Mutational Analysis of an Antibody Fv Designed Against DsrD

The target was the protein DsrD from Archaeoglobi: MADYTEEDKQKVLAQLSKKTWKIPELAKILKMDKKVVKKIVQDLINEGVAGYWSSGSTTYVATKEYIEELEKKRAEG

The starting Fv, with each chain numbered sequentially, was: VH: QITLKESGPTLVKPTQTLTLTCTVSGFSVKDSYMNWIRQPPGKALEWLGVISKSGEADYNAAFMSRLTITKDNSKNQVVLTMNNMDPVDTATYYCAREYDVGDSDAFDYWGQGTLVTVSS VL: DIQMTQSPSSLSASVGDRVTITCKASQDIFTNLAWYQQKPGKAPKLLIYDTSRRYTGVPDRFSGSGYGTDFTFTISSLQPEDIATYFCQQYLLTTLTFGQGTKLEIK

The predicted pose of the binder on its target:
């Protein structure tokens, strides 16, 4: 099983609140295994804290709060 | 050039533990995400789990109580252990390498597969 | 878990025909989808990844398209060696799931 610490979860969550991320890029910046990051993101999405965001053919992840802010800016512009 | 080969018993009795070994040449399991997938006769493929480059494993929730994936980087081998086998577990078992391009978790190299029959 | 449903379950076509197979995901998977070819008694071969990108060495007659929940795999001109079962696979996050397959036969 891919286990992670609460510290790891908080590191991921902090980055997801700052911008949208591709998972491999997020894993690289955090120096974490891609599968561990995927597991954390899956759990955050299941908890309703994070979500997917898509622009064109690329899928990104971020906190729901950040995504809402992005979608509000897109609607105003 | 690149080969993956599953080895282990082909006949297992109900309740026994299955151990399969995937022996790899042409690339290092140390640098790869290695997966186990099975295919029951005439049915869809079922993903069992993955072992990461760092040695952490993740499993399909349907199997995780019975499943252990480990690896030995020095032998270039990945090992699947599955407890409490049942006739419904009869399948061809494959090991496979993840295609590590972009965000893809597709499988570009597969072993030939080994049929494991679970029967009294 | 994300379920993948393929249509049709089997298909017969003539050499030279355009063949189309669809795959539907139970939730939005964006472009996180691959297509495989599996011949009897053999391991699957990767054809398409990220919905539309051909894997190395895959002939141009194989293509994929789609987004979200609805995906299409196409063989533009069917060849005799294309007899196989074809299936999709999603890889949005951690649990990976496969379609049940489409058996393709030549008339």
């Amino acid at each position: 099983m891919a286990d992670y610490t609460e510290e790891d979860k908080q590191k991921v969550l902090a980055q997801l609140s700052k911008k949208t991320w591709k998972i491999p890029e997020l894993a690289k910046i955090l120096k974490m295994d891609k599968k561990v990051v995927k597991k954390i993101v899956q759990d955050l999405i299941n908890e309703g804290v994070a979500g997917y965001w898509s622009s064109g053919s690329t899928t990104y992840v971020a906190t729901k709060e950040y995504i809402e802010e992005l979608e509000k800016k897109r609607a105003e512009g | 050039q690149i080969t993956l080969k599953e080895s282990g018993p082909t006949l297992v009795k109900p309740t026994q533990t299955l151990t399969l070994t995937c022996t790899v040449s042409g690339f290092s399991v140390k640098d790869s995400y290695m997966n186990w997938i099975r295919q029951p006769p005439g049915k869809a493929l079922e993903w069992l789990g993955v072992i990461s480059k760092s040695g952490e494993a993740d499993y399909n929730a349907a199997f995780m109580s019975r499943l252990t994936i480990t690896k030995d980087n020095s032998k270039n081998q990945v090992v699947l252990t599955m407890n409490n086998m049942d006739p419904v577990d009869t399948a061809t078992y494959y090991c496979a390498r993840e295609y590590d391009v972009g965000d893809s978790d597709a499988f570009d190299y597969w072993g030939q597969g080994t049929l494991v029959t679970v029967s009294s | 878990d994300i379920q993948m449903t393929q249509s049709p379950s089997s298909l017969s076509a003539s050499v030279g025909d355009r063949v189309t197979i669809t795959c539907k995901a139970s939730q939005d998977i964006f472009t996180n989808l691959a297509w495989y070819q599996q011949k009897p008694g053999k391991a699957p071969k990767l054809l398409i990844y990220d919905t539309s990108r051909r894997y190395t060495g895959v002939p141009d007659r194989f293509s994929g398209s789609g987004y979200g929940t609805d995906f299409t795999f196409t063989i533009s001109s069917l060849q005799p060696e294309d007899i196989a079962t074809y299936f999709c696979q999603q890889y949005l996050l951690t649990t990976l799931t496969f379609g049940q397959g489409t058996k393709l036969e030549i008339k």

All structures and binding outcomes described here were predicted by computation, not measured.

The first mutant combined heavy D58E, heavy D105N and light Y91W, and it scored below the starting sequence, which remained the parent. Heavy Asp105 had formed salt bridges with target Lys34, Lys35 and Lys38, whereas the other two residues had only grazed the target. The mutant could not be placed reliably. Removing a negative charge beside three lysines was a plausible cause, although it was not tested separately.

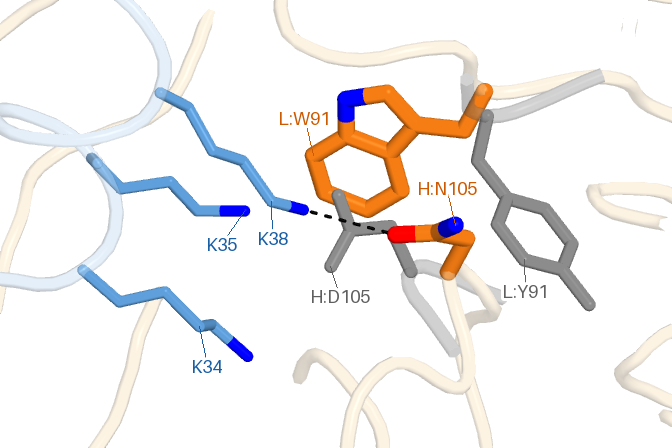
Heavy D105N and light Y91W are shown with target Lys34, Lys35 and Lys38, with old side chains gray, new ones orange and target residues blue. Throughout, dashed lines are the polar contacts of just the one model drawn; the text follows the consensus of the predictions, so the two can differ.

Heavy D103E left the modelled interaction about as strong as before and was not kept. In CDR-H3, the aspartate had rested against target Pro24. The longer glutamate also reached target Lys22, but the added contact brought no evident benefit.

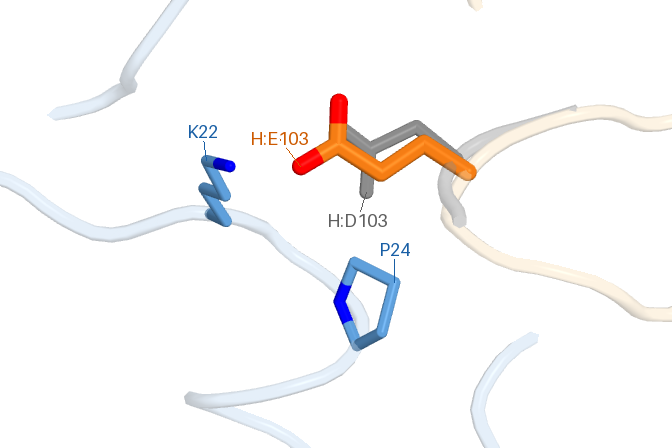
Heavy D103E is shown with target Lys22 and Pro24.

With heavy G102F, heavy D103I and light T31K, the Fv was far less likely to bind, by the model. Both heavy residues had lain near target Pro24, and light Thr31 had hydrogen bonded to the backbone of target Ser57. No dependable binding geometry emerged. Added bulk in CDR-H3 or an extra positive charge facing a lysine-rich target could have been responsible.

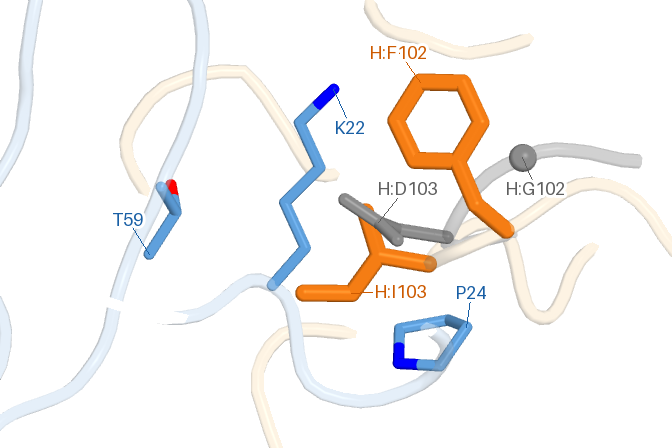
Heavy D103I and G102F are shown with target Lys22, Pro24 and Thr59.

Heavy D105E scored above the parent sequence and replaced it. The glutamate gave up the salt bridge to target Lys34 but kept those to Lys35 and Lys38, and it also lay against the latter. In CDR-L3, the backbones of light Leu92 and Leu93 gained hydrogen bonds to target Lys38, and that of light Thr94 gained one to target Gln42, although light Leu93 lost contact with target Tyr52. The extra methylene group may have let the carboxylate hold Lys38 where the light chain could also engage it.

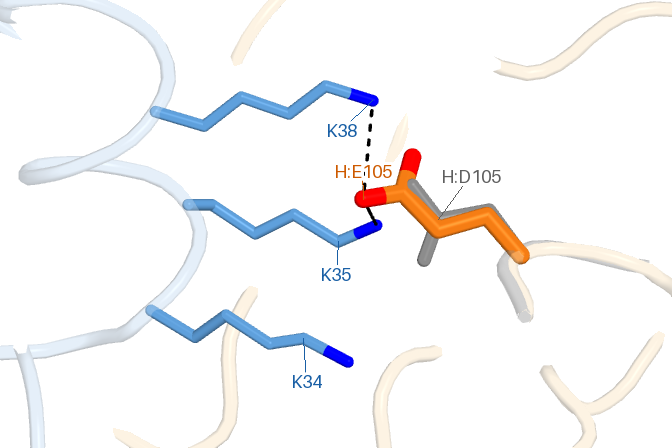
Heavy D105E is shown with target Lys34, Lys35 and Lys38.

The combination of heavy D58Y, light F30I and light L92V was far inferior by the score. Heavy Tyr58 exchanged a salt bridge with target Lys39 for contacts with target Ala2, Lys35 and Val36. Light Ile30 still met target Tyr52 and Thr59 but no longer Ser54, and light Val92 lacked the backbone hydrogen bond to target Lys38. The new packing apparently failed to offset these losses, whose separate costs were unknown.

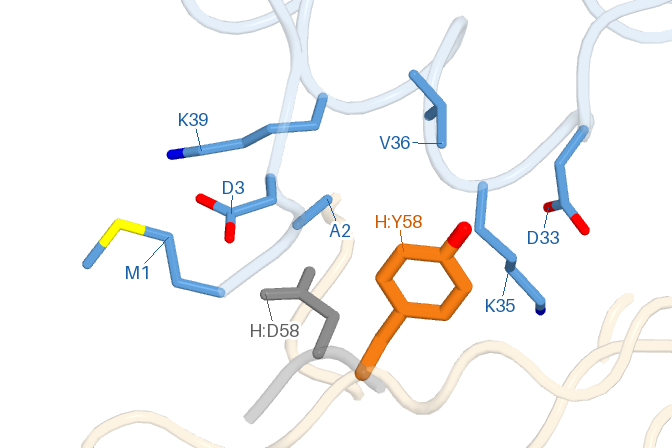
Heavy D58Y is shown with nearby target residues, including Ala2, Lys35, Val36 and Lys39.

A mutant carrying heavy S52L, heavy E105D and light R53N scored about level with the parent sequence and was set aside. In CDR-H2, heavy Leu52 replaced a hydrogen bond to target Asp33 with packing against Asp33 and Lys35. Heavy Asp105 again bridged target Lys34, Lys35 and Lys38, while light position 53 made no lasting contact in either form. Since glutamate had been preferred at heavy 105, one or both of the other mutations may have compensated for the reversal.

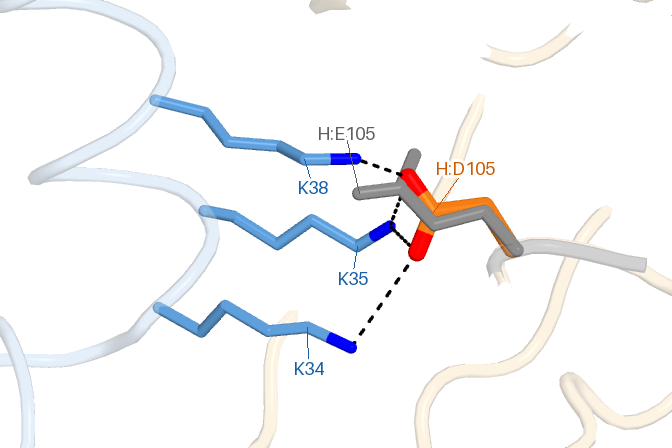
Heavy E105D is shown with target Lys34, Lys35 and Lys38.

When heavy A57T, heavy D103P and light N32H were made together, the modelled interaction got weaker. Heavy Thr57 preserved a main-chain hydrogen bond with target Ala2, heavy Pro103 lost the aspartate's faint contacts, and light His32 settled against target Thr59. CDR-H2 gained some contacts, but light Thr31 lost its hydrogen bond to target Ser57. These mixed changes did not single out a cause.

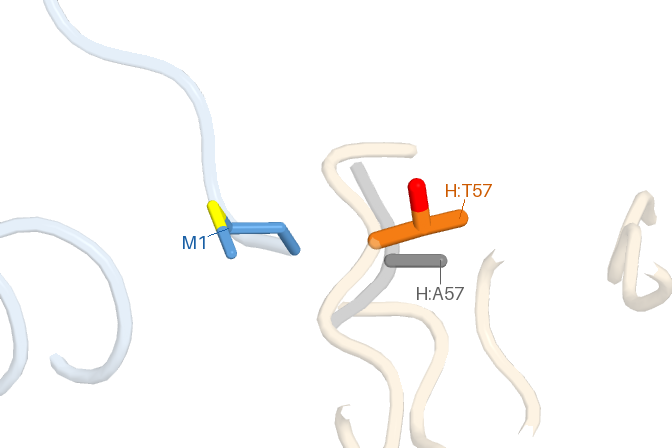
Heavy A57T is shown with target Met1.

Heavy E105Q scored far below the parent sequence. Glutamine is nearly the same size as glutamate but carries no charge, and the salt bridges to target Lys35 and Lys38 gave way to a hydrogen bond with Lys38. Heavy Glu98 also lost a salt bridge to target Lys34. With shape held almost constant, the comparison suggested that this position depended on negative charge.

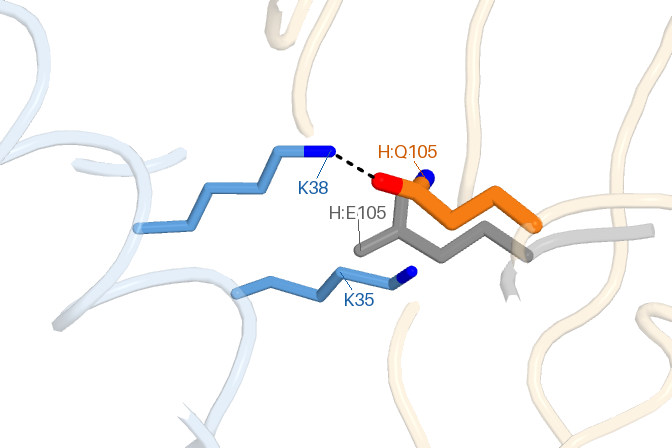
Heavy E105Q is shown with target Lys35 and Lys38.

Light T94Y made binding much less likely, by the model. The threonine in CDR-L3 had fitted against target Lys38, Lys39 and Gln42, hydrogen bonding to Gln42 through both backbone and side chain. The tyrosine mutant had no well-defined position on the target, perhaps because its ring was too large for this closely fitted site.

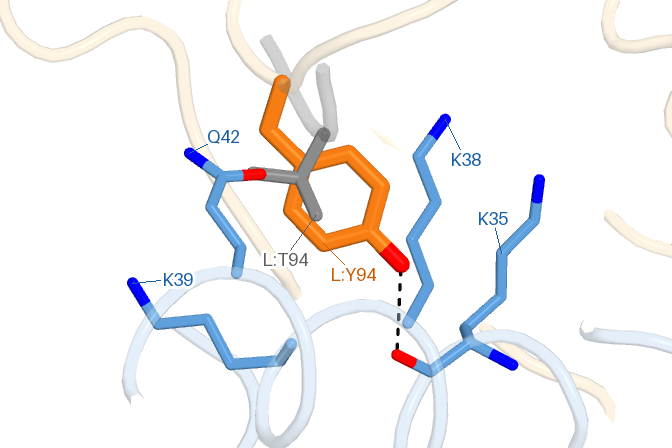
Light T94Y is shown with target Lys35, Lys38, Lys39 and Gln42.

Heavy S104G was superior by the score and joined heavy D105E in the parent sequence. The serine had only brushed target Lys34, and the glycine made no persistent contact, so the effect was probably indirect. Heavy Asp103 gained a salt bridge to target Lys22, and light Asn32 a hydrogen bond to target Thr59. Against this, heavy Glu98 and Asp100 lost their bridges to target Lys34, and light Leu92 its backbone bond to target Lys38. The contacts alone did not explain why this exchange was favorable.

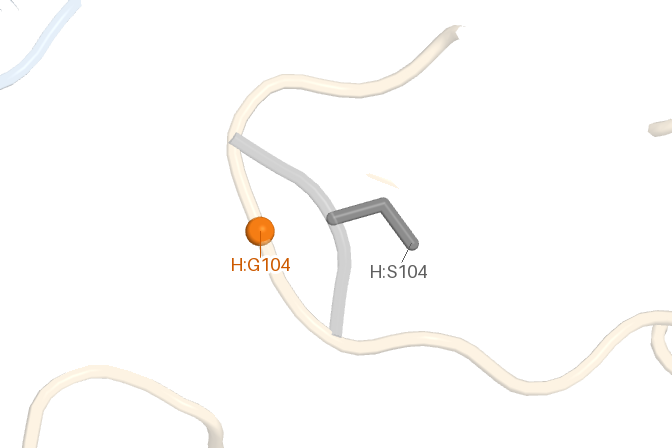
Heavy S104G is shown, with no target residue near enough to draw.

Heavy G104V made no appreciable difference to predicted affinity, and glycine was retained. Valine likewise stayed clear of the target. The new bonds to target Lys22 and Thr59 disappeared, while those made by heavy Asp100 and light Leu92 returned. Because a branched residue did as well as glycine, neither flexibility nor those two new bonds seemed sufficient to explain the advantage over serine.

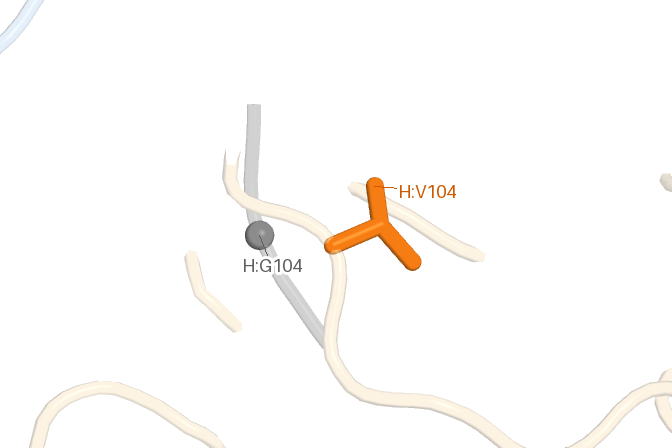
Heavy G104V is shown, with no target residue near enough to draw.

With heavy S52L, heavy D103E and light N32R, the modelled interaction got stronger, and all three entered the parent sequence. Heavy Leu52 again traded a hydrogen bond for packing against target Asp33 and Lys35. Heavy Glu103 lay against target Pro24 instead of pairing with Lys22, and light Arg32 kept only a glancing contact with target Thr59. Elsewhere, heavy Val50 met target Lys35, heavy Glu56 met target Ala2, and heavy Asp100 regained its bridge to target Lys34, while CDR-L1 lost a contact with target Ser54 and a hydrogen bond to Ser57. Leucine suits the hydrocarbon stem of a lysine and may have contributed, but the gain could be assigned only to the three mutations together.

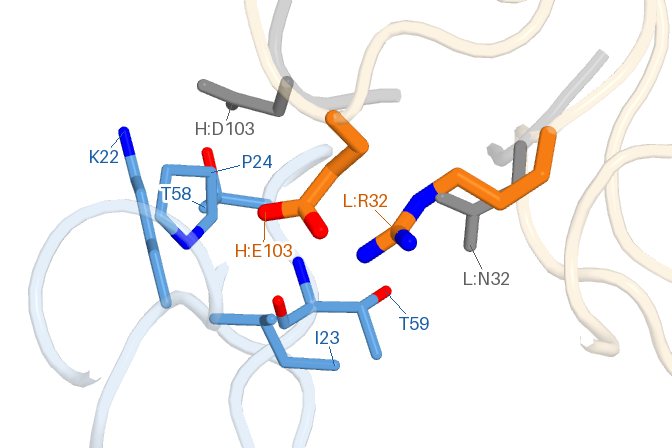
Heavy D103E and light N32R are shown with target Lys22, Ile23, Pro24, Thr58 and Thr59.

Heavy Y33T was expected to reduce affinity sharply. The tyrosine in CDR-H1 had hydrogen bonded to target Asp33 and spread across Asp33, Lys34 and Lys35. With threonine, the model found no reliable arrangement of the complex. Although threonine retains a hydroxyl group, it presumably lacked the reach and broad surface of the ring.

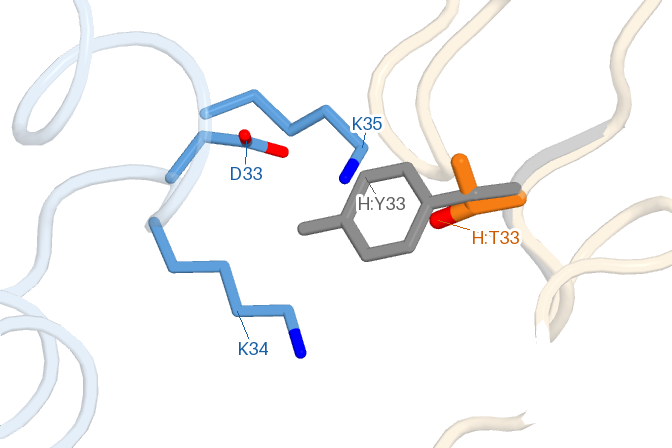
Heavy Y33T is overlaid on the parent's pose, with target Asp33, Lys34 and Lys35.

The light L93Q mutant was neither superior nor inferior by the score, so leucine stayed. Both residues touched target Gln42 and hydrogen bonded through their backbones to target Lys38, although the mutant lost a bond between heavy Asp58 and target Ala2. A main-chain interaction can survive a change of side chain, which may explain the tolerance.

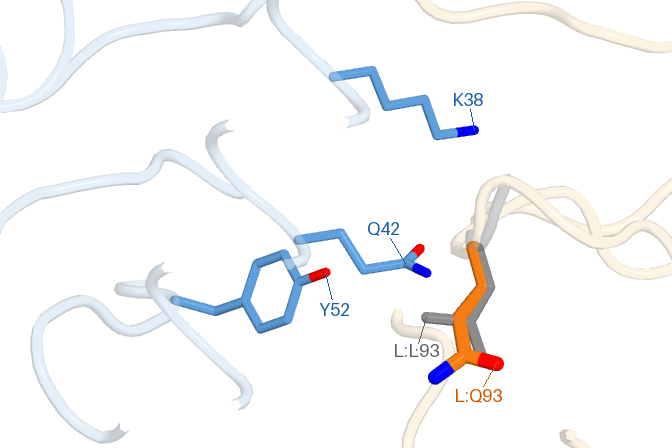
Light L93Q is shown with target Lys38, Gln42 and Tyr52.

Light F30E greatly weakened the modelled interaction. The phenylalanine in CDR-L1 had lain against Tyr52 and Thr59 on the target's strands. Glutamate kept the Thr59 contact and added a hydrogen bond to target Ser54, but lost Tyr52. A polar bond appeared to be a poor substitute for aromatic packing, and the negative charge that suited the target's lysines seemed out of place here.

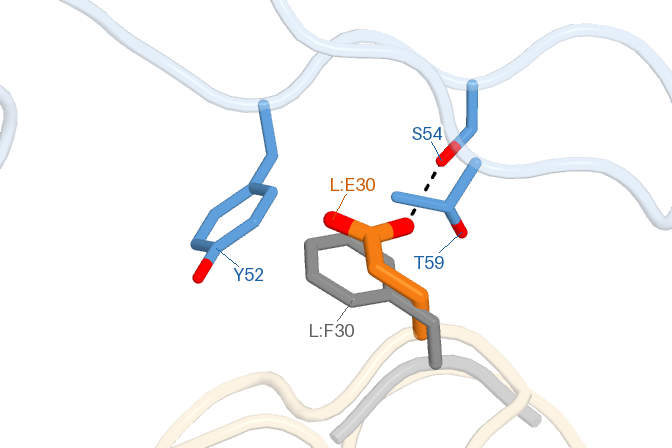
Light F30E is shown with target Tyr52, Ser54 and Thr59.

The heavy Y33Q mutant scored far below the parent sequence and could not be positioned with confidence. Glutamine is longer than threonine and can also form hydrogen bonds, yet it apparently could not replace the tyrosine over target Asp33, Lys34 and Lys35. This pointed to a need for more than polarity.

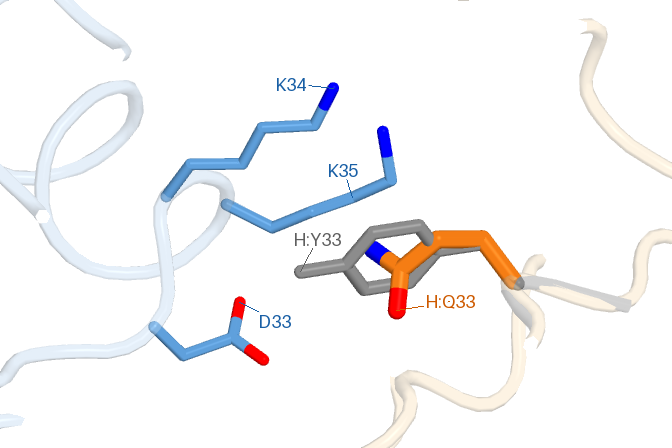
Heavy Y33Q is overlaid on the parent's pose, with target Asp33, Lys34 and Lys35.

Heavy D100P left the Fv far less likely to bind, by the model. The salt bridge to target Lys34 vanished, and proline offered no contact in its place. Heavy Glu103 shifted from target Pro24 to Lys22, and heavy Val50 lost touch with target Lys35. Heavy S104G had scored well despite losing the same bridge, so proline's constraint on the CDR-H3 backbone may have mattered in addition to the missing charge.

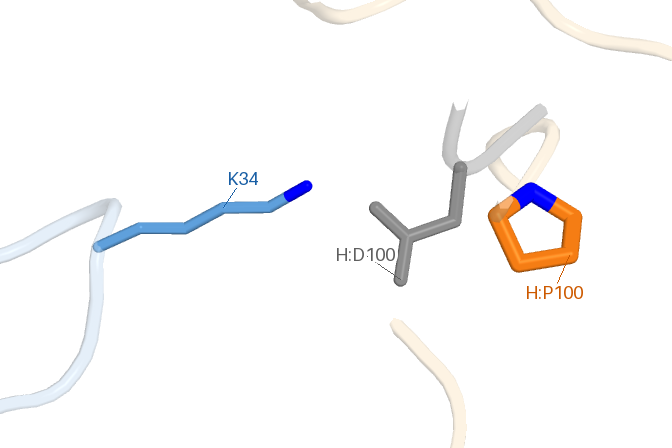
Heavy D100P is shown with target Lys34.

Heavy Y33V was far inferior by the score, and its placement on the target was uncertain. Valine is nonpolar, but it cannot hydrogen bond to target Asp33 through its side chain and was probably too short to cover Lys34 and Lys35. Together, the three replacements suggested a need for tyrosine's large ring, perhaps with its hydroxyl, although no other aromatic residue was tried.

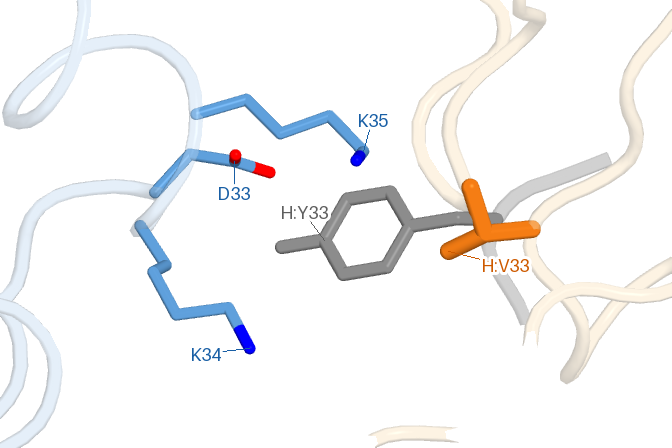
Heavy Y33V is shown with target Asp33, Lys34 and Lys35.

The best design carried heavy S52L, D103E, S104G and D105E together with light N32R. It scored far above the starting Fv, and its interface was predicted with confidence. Its sequence was: VH: QITLKESGPTLVKPTQTLTLTCTVSGFSVKDSYMNWIRQPPGKALEWLGVILKSGEADYNAAFMSRLTITKDNSKNQVVLTMNNMDPVDTATYYCAREYDVGEGEAFDYWGQGTLVTVSS VL: DIQMTQSPSSLSASVGDRVTITCKASQDIFTRLAWYQQKPGKAPKLLIYDTSRRYTGVPDRFSGSGYGTDFTFTISSLQPEDIATYFCQQYLLTTLTFGQGTKLEIK

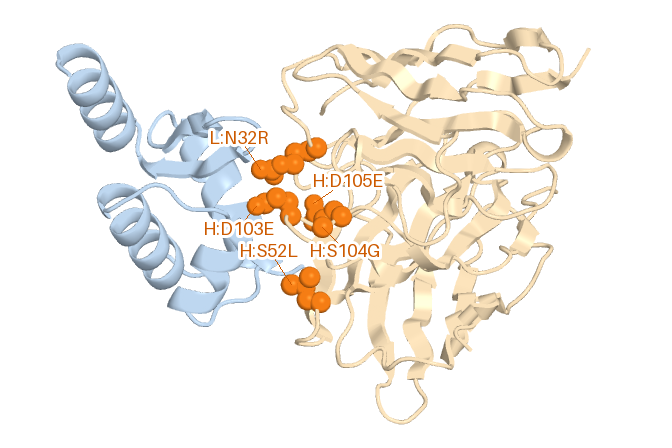
The whole final complex is shown with the target pale blue, the Fv pale orange and the side chains that differ from the start as orange spheres.

Overall, the predictions favored a binder that met the helical lysines of DsrD with acidic side chains. Heavy Glu105 paired with target Lys35 and Lys38, and in single mutants it was preferred to aspartate and strongly preferred to glutamine. Heavy Glu98, Asp100 and Asp58 paired with target Lys35, Lys34 and Lys39, respectively. Around these charges, the model favored tyrosine at heavy 33 across target Asp33 to Lys35, phenylalanine at light 30 against target Tyr52, and a compact threonine at light 94 beside target Gln42, with the CDR-L3 backbone free to bond to target Lys38.

Leucine at heavy 52 and arginine at light 32 were supported only in combination. There was more latitude at heavy 103, which accepted either acid, at heavy 104, which accepted glycine or valine, and at light 93, which accepted leucine or glutamine. The changes to avoid, by these predictions, were neutralizing heavy 105, placing proline at heavy 100, putting a bulky ring at light 94, and removing the aromatic side chains at heavy 33 and light 30.